# Side-chain changes in a minibinder against a class IV adenylate cyclase

The target was a class IV adenylate cyclase from Hyalangium, and the sequence used may represent one domain of the protein. The site lay mostly on its strands, with loops and part of a helix contributing, and combined hydrophobic side chains with polar and charged ones.

Target sequence: MREMELKSVVDDLLLRRQRVEAMGGQLLFSGLMEDRYYDPGASAFGPGEKLRIRTFQGLGTTRTELTWKGHATRERGYKVREELSTFVEDGQILTEILARLRFVPAQVIEREVWIYSCAGAIVRFEQYPVMDVLVEVEGEPEAIEQAIQATGLPREGFTPESKADFFQRFEQRTGSTAQLCPSSDRGRLLPSWSLSAR

Starting binder, 80 residues: PRFEALFYVLEFRRAVRRQPATSAERTALVRAFHADVARYMALFRGADSPAEARRLLREFERVLRRRRREMRRVARAQRR

This is the structural model for those sequences.
């Protein structure tokens, strides 16, 4: 099962959201999205696999998704990877199961998101505590290209790079550390796996 | 209803991605489902009551089931 996507920096979140909406984009969700990445232990290097628990938190409602991600590749300039995802009824029990199986919690990322259905693609805007605003576009190549046009952002800014590459460029440009979680562990540095394993 | 719409869209796209091949028919079905989403999001915005929103959600769920059946039919035809 293959997921295709591109990412870009966003210059003006409100403007680009308004452009997408004006072009017929439908807002499906806005709220907090928390990603917890798990490492199957010290031997996780090599296979390129990632395990993620994602929580969507809207007003009064929470939904939890478990995802396995395979190796990322590039095809025709798009980022391509296998993903298997399922919603889970009880995220706390899921977390406990992973701990009993010795999966190590490695990184938490929390961001505010706006998720659109647009032109046959999914467009997600992502705002972090301290970092550039990003947009991710997922779909078939033709749908991705049409959704990019709907944002009004320059096409050349959309790349198959990982979030880690965008974080690194932010830090190089500003001299500051990206803050990817607003909680009391904001001083918790990104471990090396989060920069290379994304 | 917006929150539920996200999960219906994600579930449909997962079903599409489980198919072994892409085709013009698959692409057309994905676009048709996104058009359904646009129609029902507009109807949800106009809903005057929780009962109306729930009715619209049940209708949308039936549409989703129909689109999933169509996708399975297309997938079977590609495997012949």
């Amino acid at each position: 099962m293959r997921e295709m996507e591109l990412k870009s920096v966003v210059d003006d979140l409100l403007l680009r959201r308004q452009r997408v909406e004006a072009m017929g984009g439908q807002l499906l969700f806005s709220g907090l999205m928390e990603d917890r990445y798990y490492d199957p232990g010290a031997s996780a290097f090599g296979p390129g696999e990632k395990l993620r628990i994602r929580t969507f938190q809207g007003l009064g409602t929470t939904r939890t998704e478990l995802t396995w991600k395979g190796h990322a590749t590039r095809e025709r300039g798009y980022k391509v990877r296998e993903e298997l995802s399922t919603f889970v009824e009880d995220g706390q029990i899921l977390t406990e199961i992973l701990a009993r199986l010795r999966f190590v919690p490695a990184q938490v990322i929390e961001r505010e998101v706006w998720i659109y259905s647009c032109a046959g693609a999914i467009v997600r805007f992502e705002q972090y505590p301290v970092m550039d605003v990003l947009v991710e576009v997922e779909g078939e190549p033709e749908a991705i290209e049409q959704a990019i046009q709907a944002t009004g952002l320059p096409r050349e800014g959309f790349t198959p790079e990982s979030k880690a590459d965008f974080f690194q460029r932010f830090e190089q440009r500003t001299g500051s550390t990206a803050q990817l979680c607003p909680s009391s562990d904001r001083g918790r540095l990104l471990p090396s796996w989060s920069l290379s394993a994304r | 209803p917006r929150f539920e719409a996200l999960f219906y869209v994600l579930e449909f796209r997962r079903a599409v991605r489980r198919q072994p091949a892409t085709s013009a028919e698959r692409t057309a079905l994905v676009r048709a489902f996104h058009a359904d989403v646009a129609r029902y999001m507009a109807l949800f915005r106009g809903a005057d009551s929780p009962a109306e929103a729930r009715r619209l959600l049940r209708e949308f769920e039936r549409v989703l089931r129909r689109r999933r059946r169509e996708m399975r039919r297309v997938a079977r035809a590609q495997r012949r």

The binder met this site with two helices. On the first, Phe3, Leu6, Phe7, Val9 and Leu10 covered a largely hydrophobic patch that included the target's Leu28, Phe29, Phe56, Phe87 and Ile115. Binder Arg14, Arg17 and Arg26 formed salt bridges with target Glu65, Glu138 and Glu140, respectively, and the second helix also reached target Gln26, Ser117, Gly120 and Gln146.

All structures and outcomes here were computed, and none was measured in an experiment. Each mutant was compared with the reference, meaning the best design up to that point.

1. L6F was predicted to leave binding about the same, so the starting design remained the reference. Leu6, on the binder's first helix, nestled among target Leu28, Phe29, Phe56 and Ile115, and phenylalanine reached the same partners. Elsewhere, binder His34 stopped packing against target Ser117. Both side chains suit a hydrophobic patch, and the larger ring apparently found nothing extra to cover.

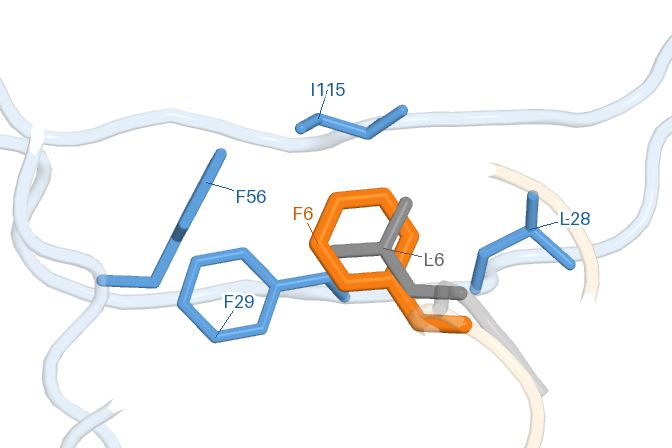
L6F beside target Leu28, Phe29, Phe56 and Ile115, with the old side chain in gray, the new one in orange and target residues in blue. These views use one predicted model apiece and draw its polar contacts as dashes; the description keeps to bonds found in a majority of the models.

2. R17E was expected to hurt binding and was dropped. Arg17, on the binder's first helix, had rested against target Met1 and paired with target Glu138. With glutamate there, the binder could not be placed reliably, so its new contacts were unknown. A plausible cause was repulsion, since the change brought a negative charge toward an acidic part of the site.

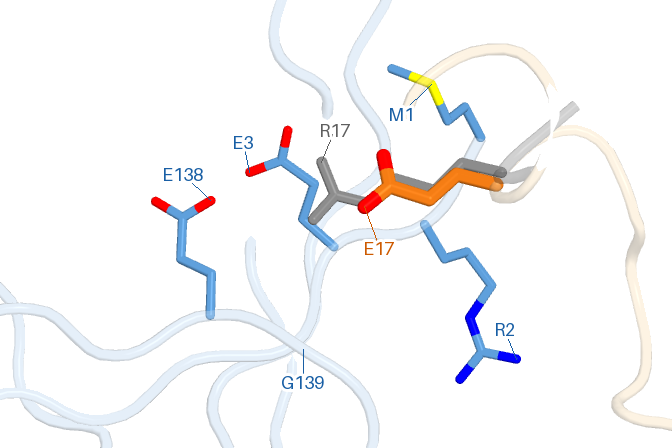
R17E with target Met1, Arg2, Glu3, Glu138 and Gly139.

3. With A38F, binding was predicted to diminish, and alanine stayed. The small methyl group of Ala38, on the binder's second helix, had lain against target Gln26. The mutant gave no trustworthy model of the complex, which suggested, without showing it, that a phenyl ring needed more room than this close approach allowed.

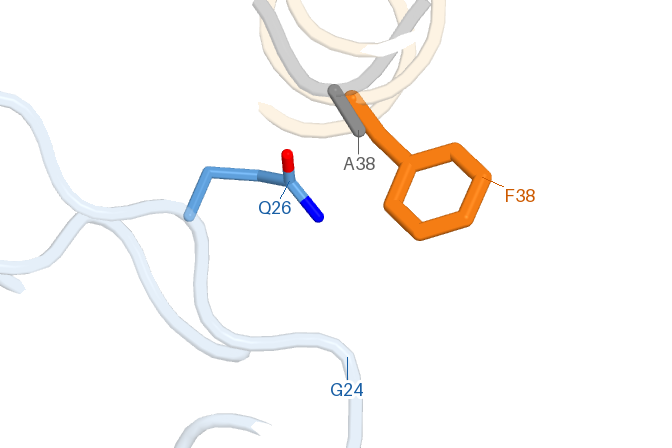
A38F near target Gly24 and Gln26.

4. T27S was predicted to boost binding, and this mutant became the reference. Thr27, on the binder's second helix, had made no consistent contact, whereas serine settled against target Glu140. Binder Ser23 gained a hydrogen bond to that glutamate, and binder Arg13 bonded to the backbone of target Glu138. In exchange, binder Arg17 lost its salt bridge to Glu138, while binder Arg14 and Met41 drew away from target Phe87 and Gln26, respectively. Removing threonine's methyl group may have let the helix fit more closely against the target's Glu140 loop.

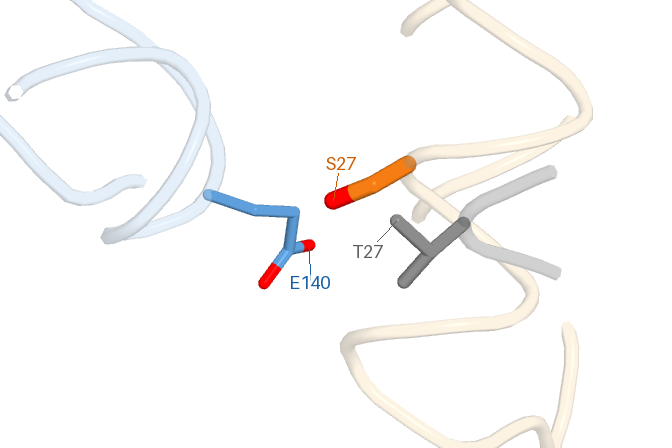
T27S next to target Glu140.

5. F3D was expected to help, and it was carried forward with T27S. Although binder Phe3 had touched the target in the starting design, it had no stable partner in the current reference. Aspartate only grazed target Leu59 and Thr61. Farther away, binder Arg31 gained hydrogen bonds to target Gln146 and the Ala119 backbone. Binder Arg13 traded its bonds to the target's Gly120 and Glu138 backbones for a Glu138 salt bridge, and binder His34 lost its hydrogen bond to target Ser117. Aspartate often stabilizes the first turn of a helix, which may have mattered more than its faint contacts.

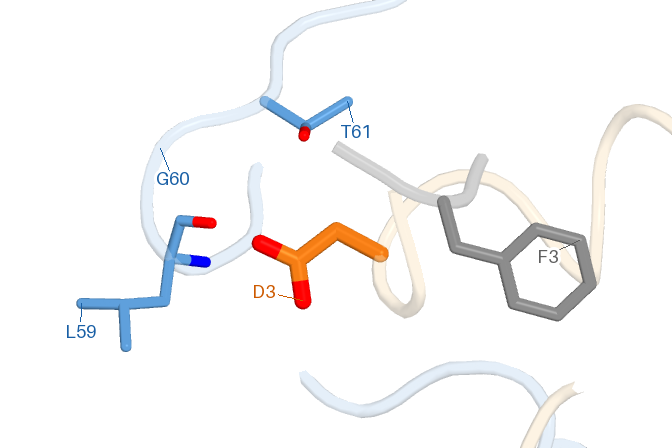
F3D near target Leu59, Gly60 and Thr61, with the old binder superimposed on the new pose.

6. L6F, now made alongside T27S and F3D, was predicted to diminish binding sharply, and leucine was retained. The ring again met leucine's partners, while binder Asp3 gained packing with target Phe29 and Thr61, and binder Leu10 with target Phe56. The second helix, however, loosened its hold on the target's loops: binder Ser23 lost its hydrogen bond to target Glu140, Arg26 its packing on that residue, and Arg31 its bond to the target's Ala119 backbone. Extra bulk may have tilted the binder in a way that the starting design tolerated and this reference did not.

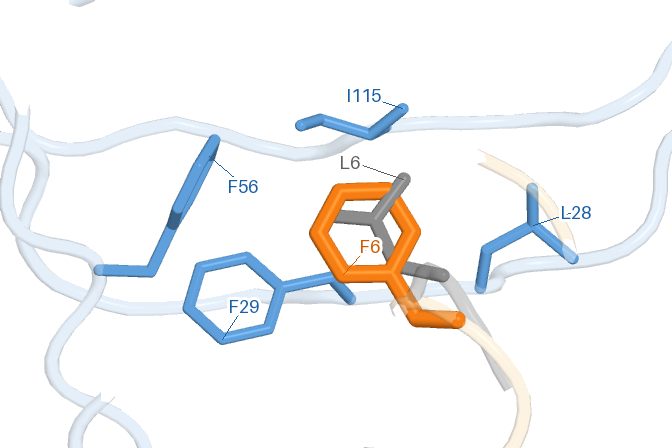
L6F among target Leu28, Phe29, Phe56 and Ile115.

7. H34F was expected to hurt considerably and was set aside. His34, on the binder's second helix, lay against target Ser117 and Gly120. Phenylalanine kept these partners and added target Ile122, while binder Arg2 and Asp3 picked up packing along target Leu27 to Phe29. Yet binder Ser23, Arg26 and Arg31 lost the same loop contacts as in mutant 6. The added packing seemed a poor exchange for them.

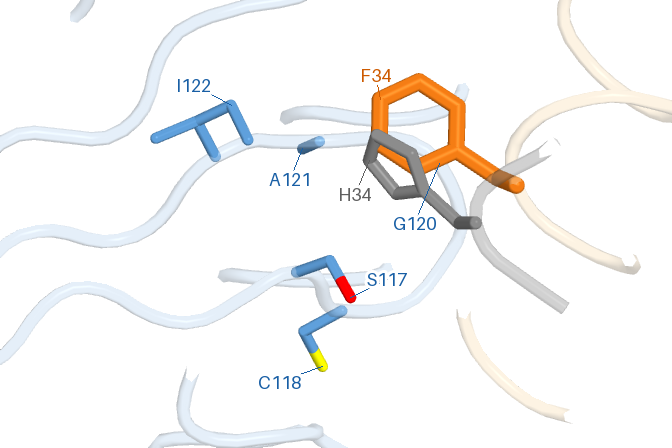
H34F with target Ser117, Cys118, Gly120, Ala121 and Ile122.

8. E4Y made little difference to predicted binding, and the reference stood. Glu4, early in the binder's first helix, had formed a salt bridge with target Arg63. Tyrosine leaned on that arginine instead, and binder Asp3 gained packing with target Thr61. Aromatic rings can lie favorably against arginine, so either this replaced the charge pair or the pair had contributed little.

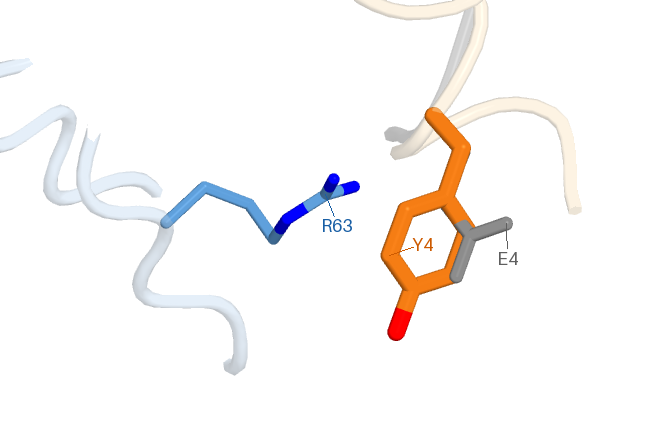
E4Y beside target Arg63.

9. For H34W, the prediction was greatly diminished binding, so histidine stayed. Tryptophan, like histidine, touched target Ser117 and Gly120. Binder Asp3 gained contacts with target Phe29 and the Leu59 backbone, and binder Met41 with target Leu28, but the same loop contacts of binder Ser23, Arg26 and Arg31 disappeared again. Together with H34F, this suggested that a ring larger and less polar than histidine kept the second helix from seating well.

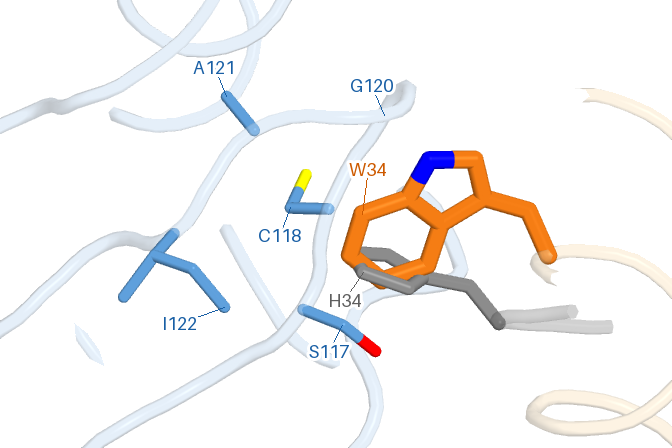
H34W with target Ser117, Cys118, Gly120, Ala121 and Ile122.

10. D3A was expected to hurt binding badly and was not kept. Alanine brushed target Leu59 and Thr61, much as aspartate had, and also skimmed target Leu28. Binder His34 and Arg45 gained hydrogen bonds to target Ser117 and Gln26, respectively, but binder Arg31 lost the bonds that had arrived with F3D. The local contacts did not explain so large an effect. It implied that the benefit of F3D came from aspartate itself, beyond the removal of a ring.

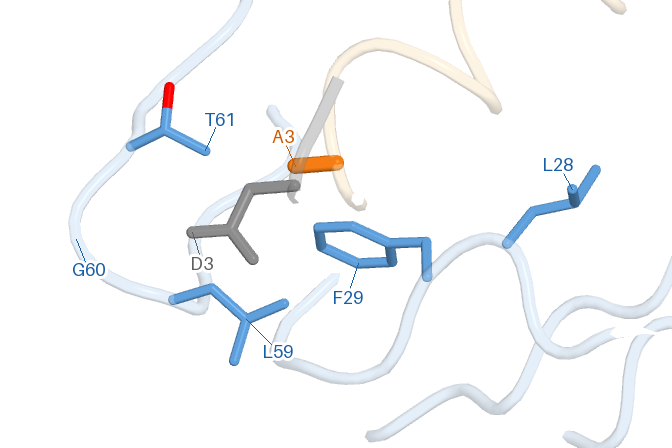
D3A near target Leu28, Phe29, Leu59, Gly60 and Thr61.

11. Predicted binding held roughly steady with E11I, which was not adopted. At this position on the binder's first helix, glutamate and isoleucine both rested on target Phe87. Elsewhere, binder Arg13 lost its salt bridge with target Glu138. A hydrophobic residue might seem the better neighbor for a phenyl ring, but glutamate's methylene groups may already have supplied the useful contact.

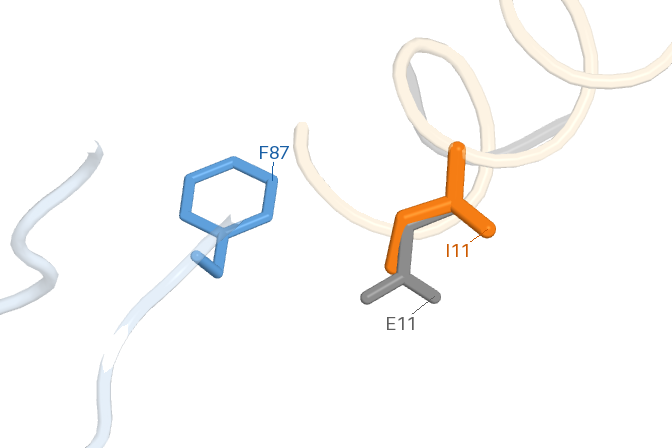
E11I next to target Phe87.

12. E4D was expected neither to help nor to hurt, leaving glutamate in place. The shorter aspartate preserved the salt bridge to target Arg63, although binder Arg31 lost its hydrogen bond to target Gln146. With glutamate, aspartate and tyrosine all faring alike, binder position 4 appeared tolerant in both size and charge.

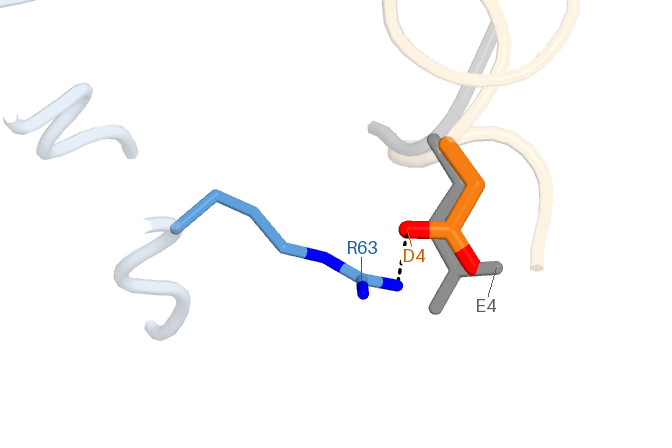
E4D beside target Arg63.

13. M41W was predicted to diminish binding severely and was discarded. In the reference, Met41 on the binder's second helix made only glancing contact with target Leu27 and Leu28. No dependable binding arrangement emerged with tryptophan. Light contact need not mean spare room, and a rigid indole may not have fitted where flexible methionine did.

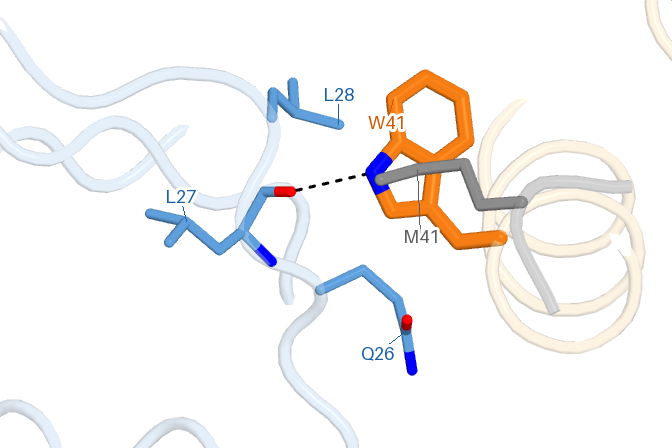
M41W alongside target Gln26, Leu27 and Leu28.

14. A38G was expected to hurt a great deal, so the reference kept alanine. Glycine scarcely reached target Gln26, against which alanine had packed. The binder's first helix gained contacts, through Asp3 with target Phe29 and through Leu10 with target Phe56 and Phe87, while binder Ser23, Arg26 and Arg31 suffered the losses seen in mutant 6. Glycine lacks the methyl group and tends to destabilize helices. Since phenylalanine had also fared poorly, this position seemed to need a small, helix-forming residue.

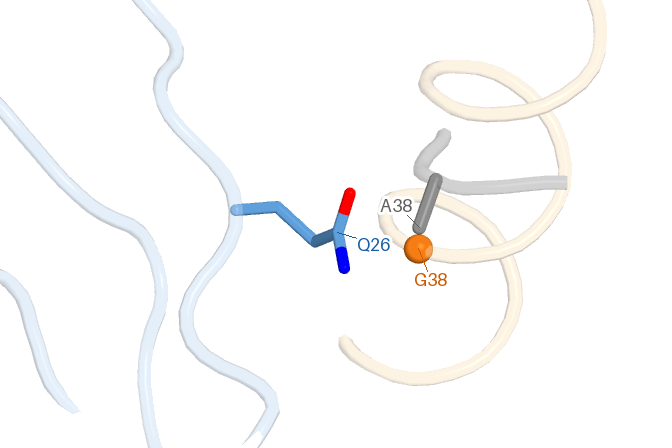
A38G next to target Gln26.

15. With R26M, binding was predicted to diminish steeply, and the change was rejected. Arg26, on the binder's second helix, had both lain along target Glu140 and formed a salt bridge with it. The mutant's placement was too uncertain to assign contacts. Methionine offers a long side chain without a positive charge, so losing the charge pair was the likely cause.

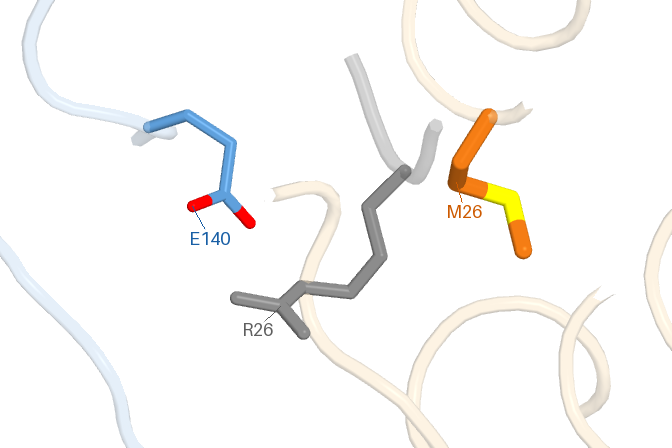
R26M beside target Glu140, with the mutant superimposed on the earlier design's pose.

16. A21L was predicted to boost binding strongly, and it joined T27S and F3D in the reference. Position 21 lay in the loop between the binder's first two helices, where neither alanine nor leucine made lasting contact with the target. Binder Arg13, however, gave up its salt bridge with target Glu138 and regained hydrogen bonds to the backbones of target Gly120 and Glu138. Direct contact could not explain the gain. Leucine may have steadied the loop or adjusted how the helices were presented.

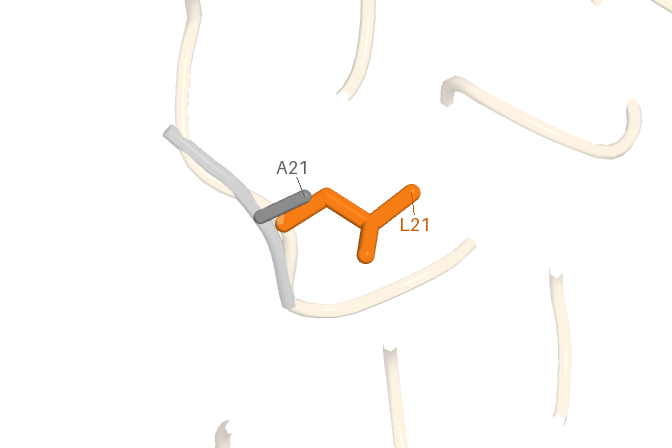
A21L, with no target residue near enough to be drawn.

17. L6T was expected to hurt substantially, and leucine remained. Threonine kept contact with target Leu28 and Phe29 and hydrogen-bonded to the Leu28 backbone, but it no longer reached target Phe56 or Ile115. Binder Asp3 gained a hydrogen bond to target Thr61, while binder Arg13 lost its backbone bonds and Met41 its packing against target Gln26. The new polar contacts apparently could not make up for leaving part of the hydrophobic patch uncovered.

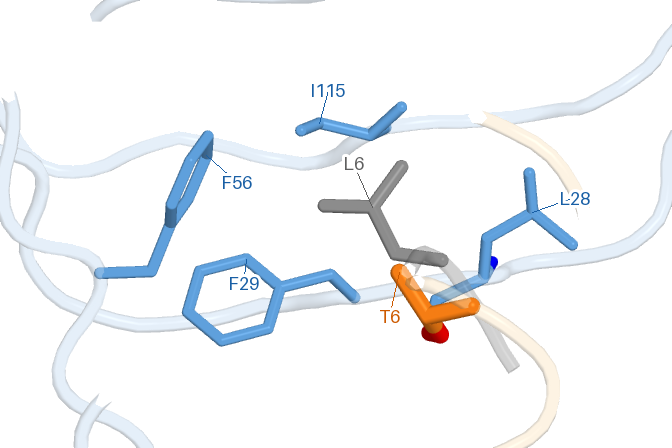
L6T with target Leu28, Phe29, Phe56 and Ile115.

The best design overall was mutant 16, which carried F3D, A21L and T27S. It was predicted to bind far better than the starting design, and its interface was modelled with confidence.

Final binder: PRDEALFYVLEFRRAVRRQPLTSAERSALVRAFHADVARYMALFRGADSPAEARRLLREFERVLRRRRREMRRVARAQRR

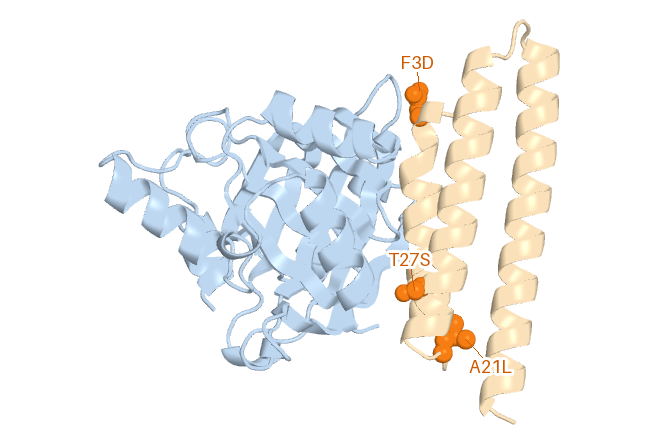
The whole final complex, with the target in pale blue, the binder in pale orange and the side chains changed by F3D, A21L and T27S as orange spheres.

For this target, the predictions favored a binder that covered the hydrophobic strands while holding the neighboring loops through polar contacts. Binder Leu6, Phe7 and Val9 supplied the cover, with leucine the most dependable residue tried at position 6. Binder Arg14, Arg17 and Arg26 matched target Glu65, Glu3 and Glu140, respectively, while binder Arg13, Ser23 and Arg31 supplied hydrogen bonds. Along the second helix, the preferred residues were serine at 27, histidine at 34, alanine at 38 and methionine at 41. Aspartate at 3 and leucine at 21 were favored despite little or no direct contact, and positions 4 and 11 tolerated the changes tried.

The predictions argued against reversing the charge of binder Arg17, neutralizing Arg26, placing bulkier aromatic residues at 34, 38 or 41, and trimming position 3 to alanine, 6 to threonine or 38 to glycine. Above all, they disfavored extra packing by the first helix when it came at the cost of the second helix's contacts with target Glu140 and Ala119.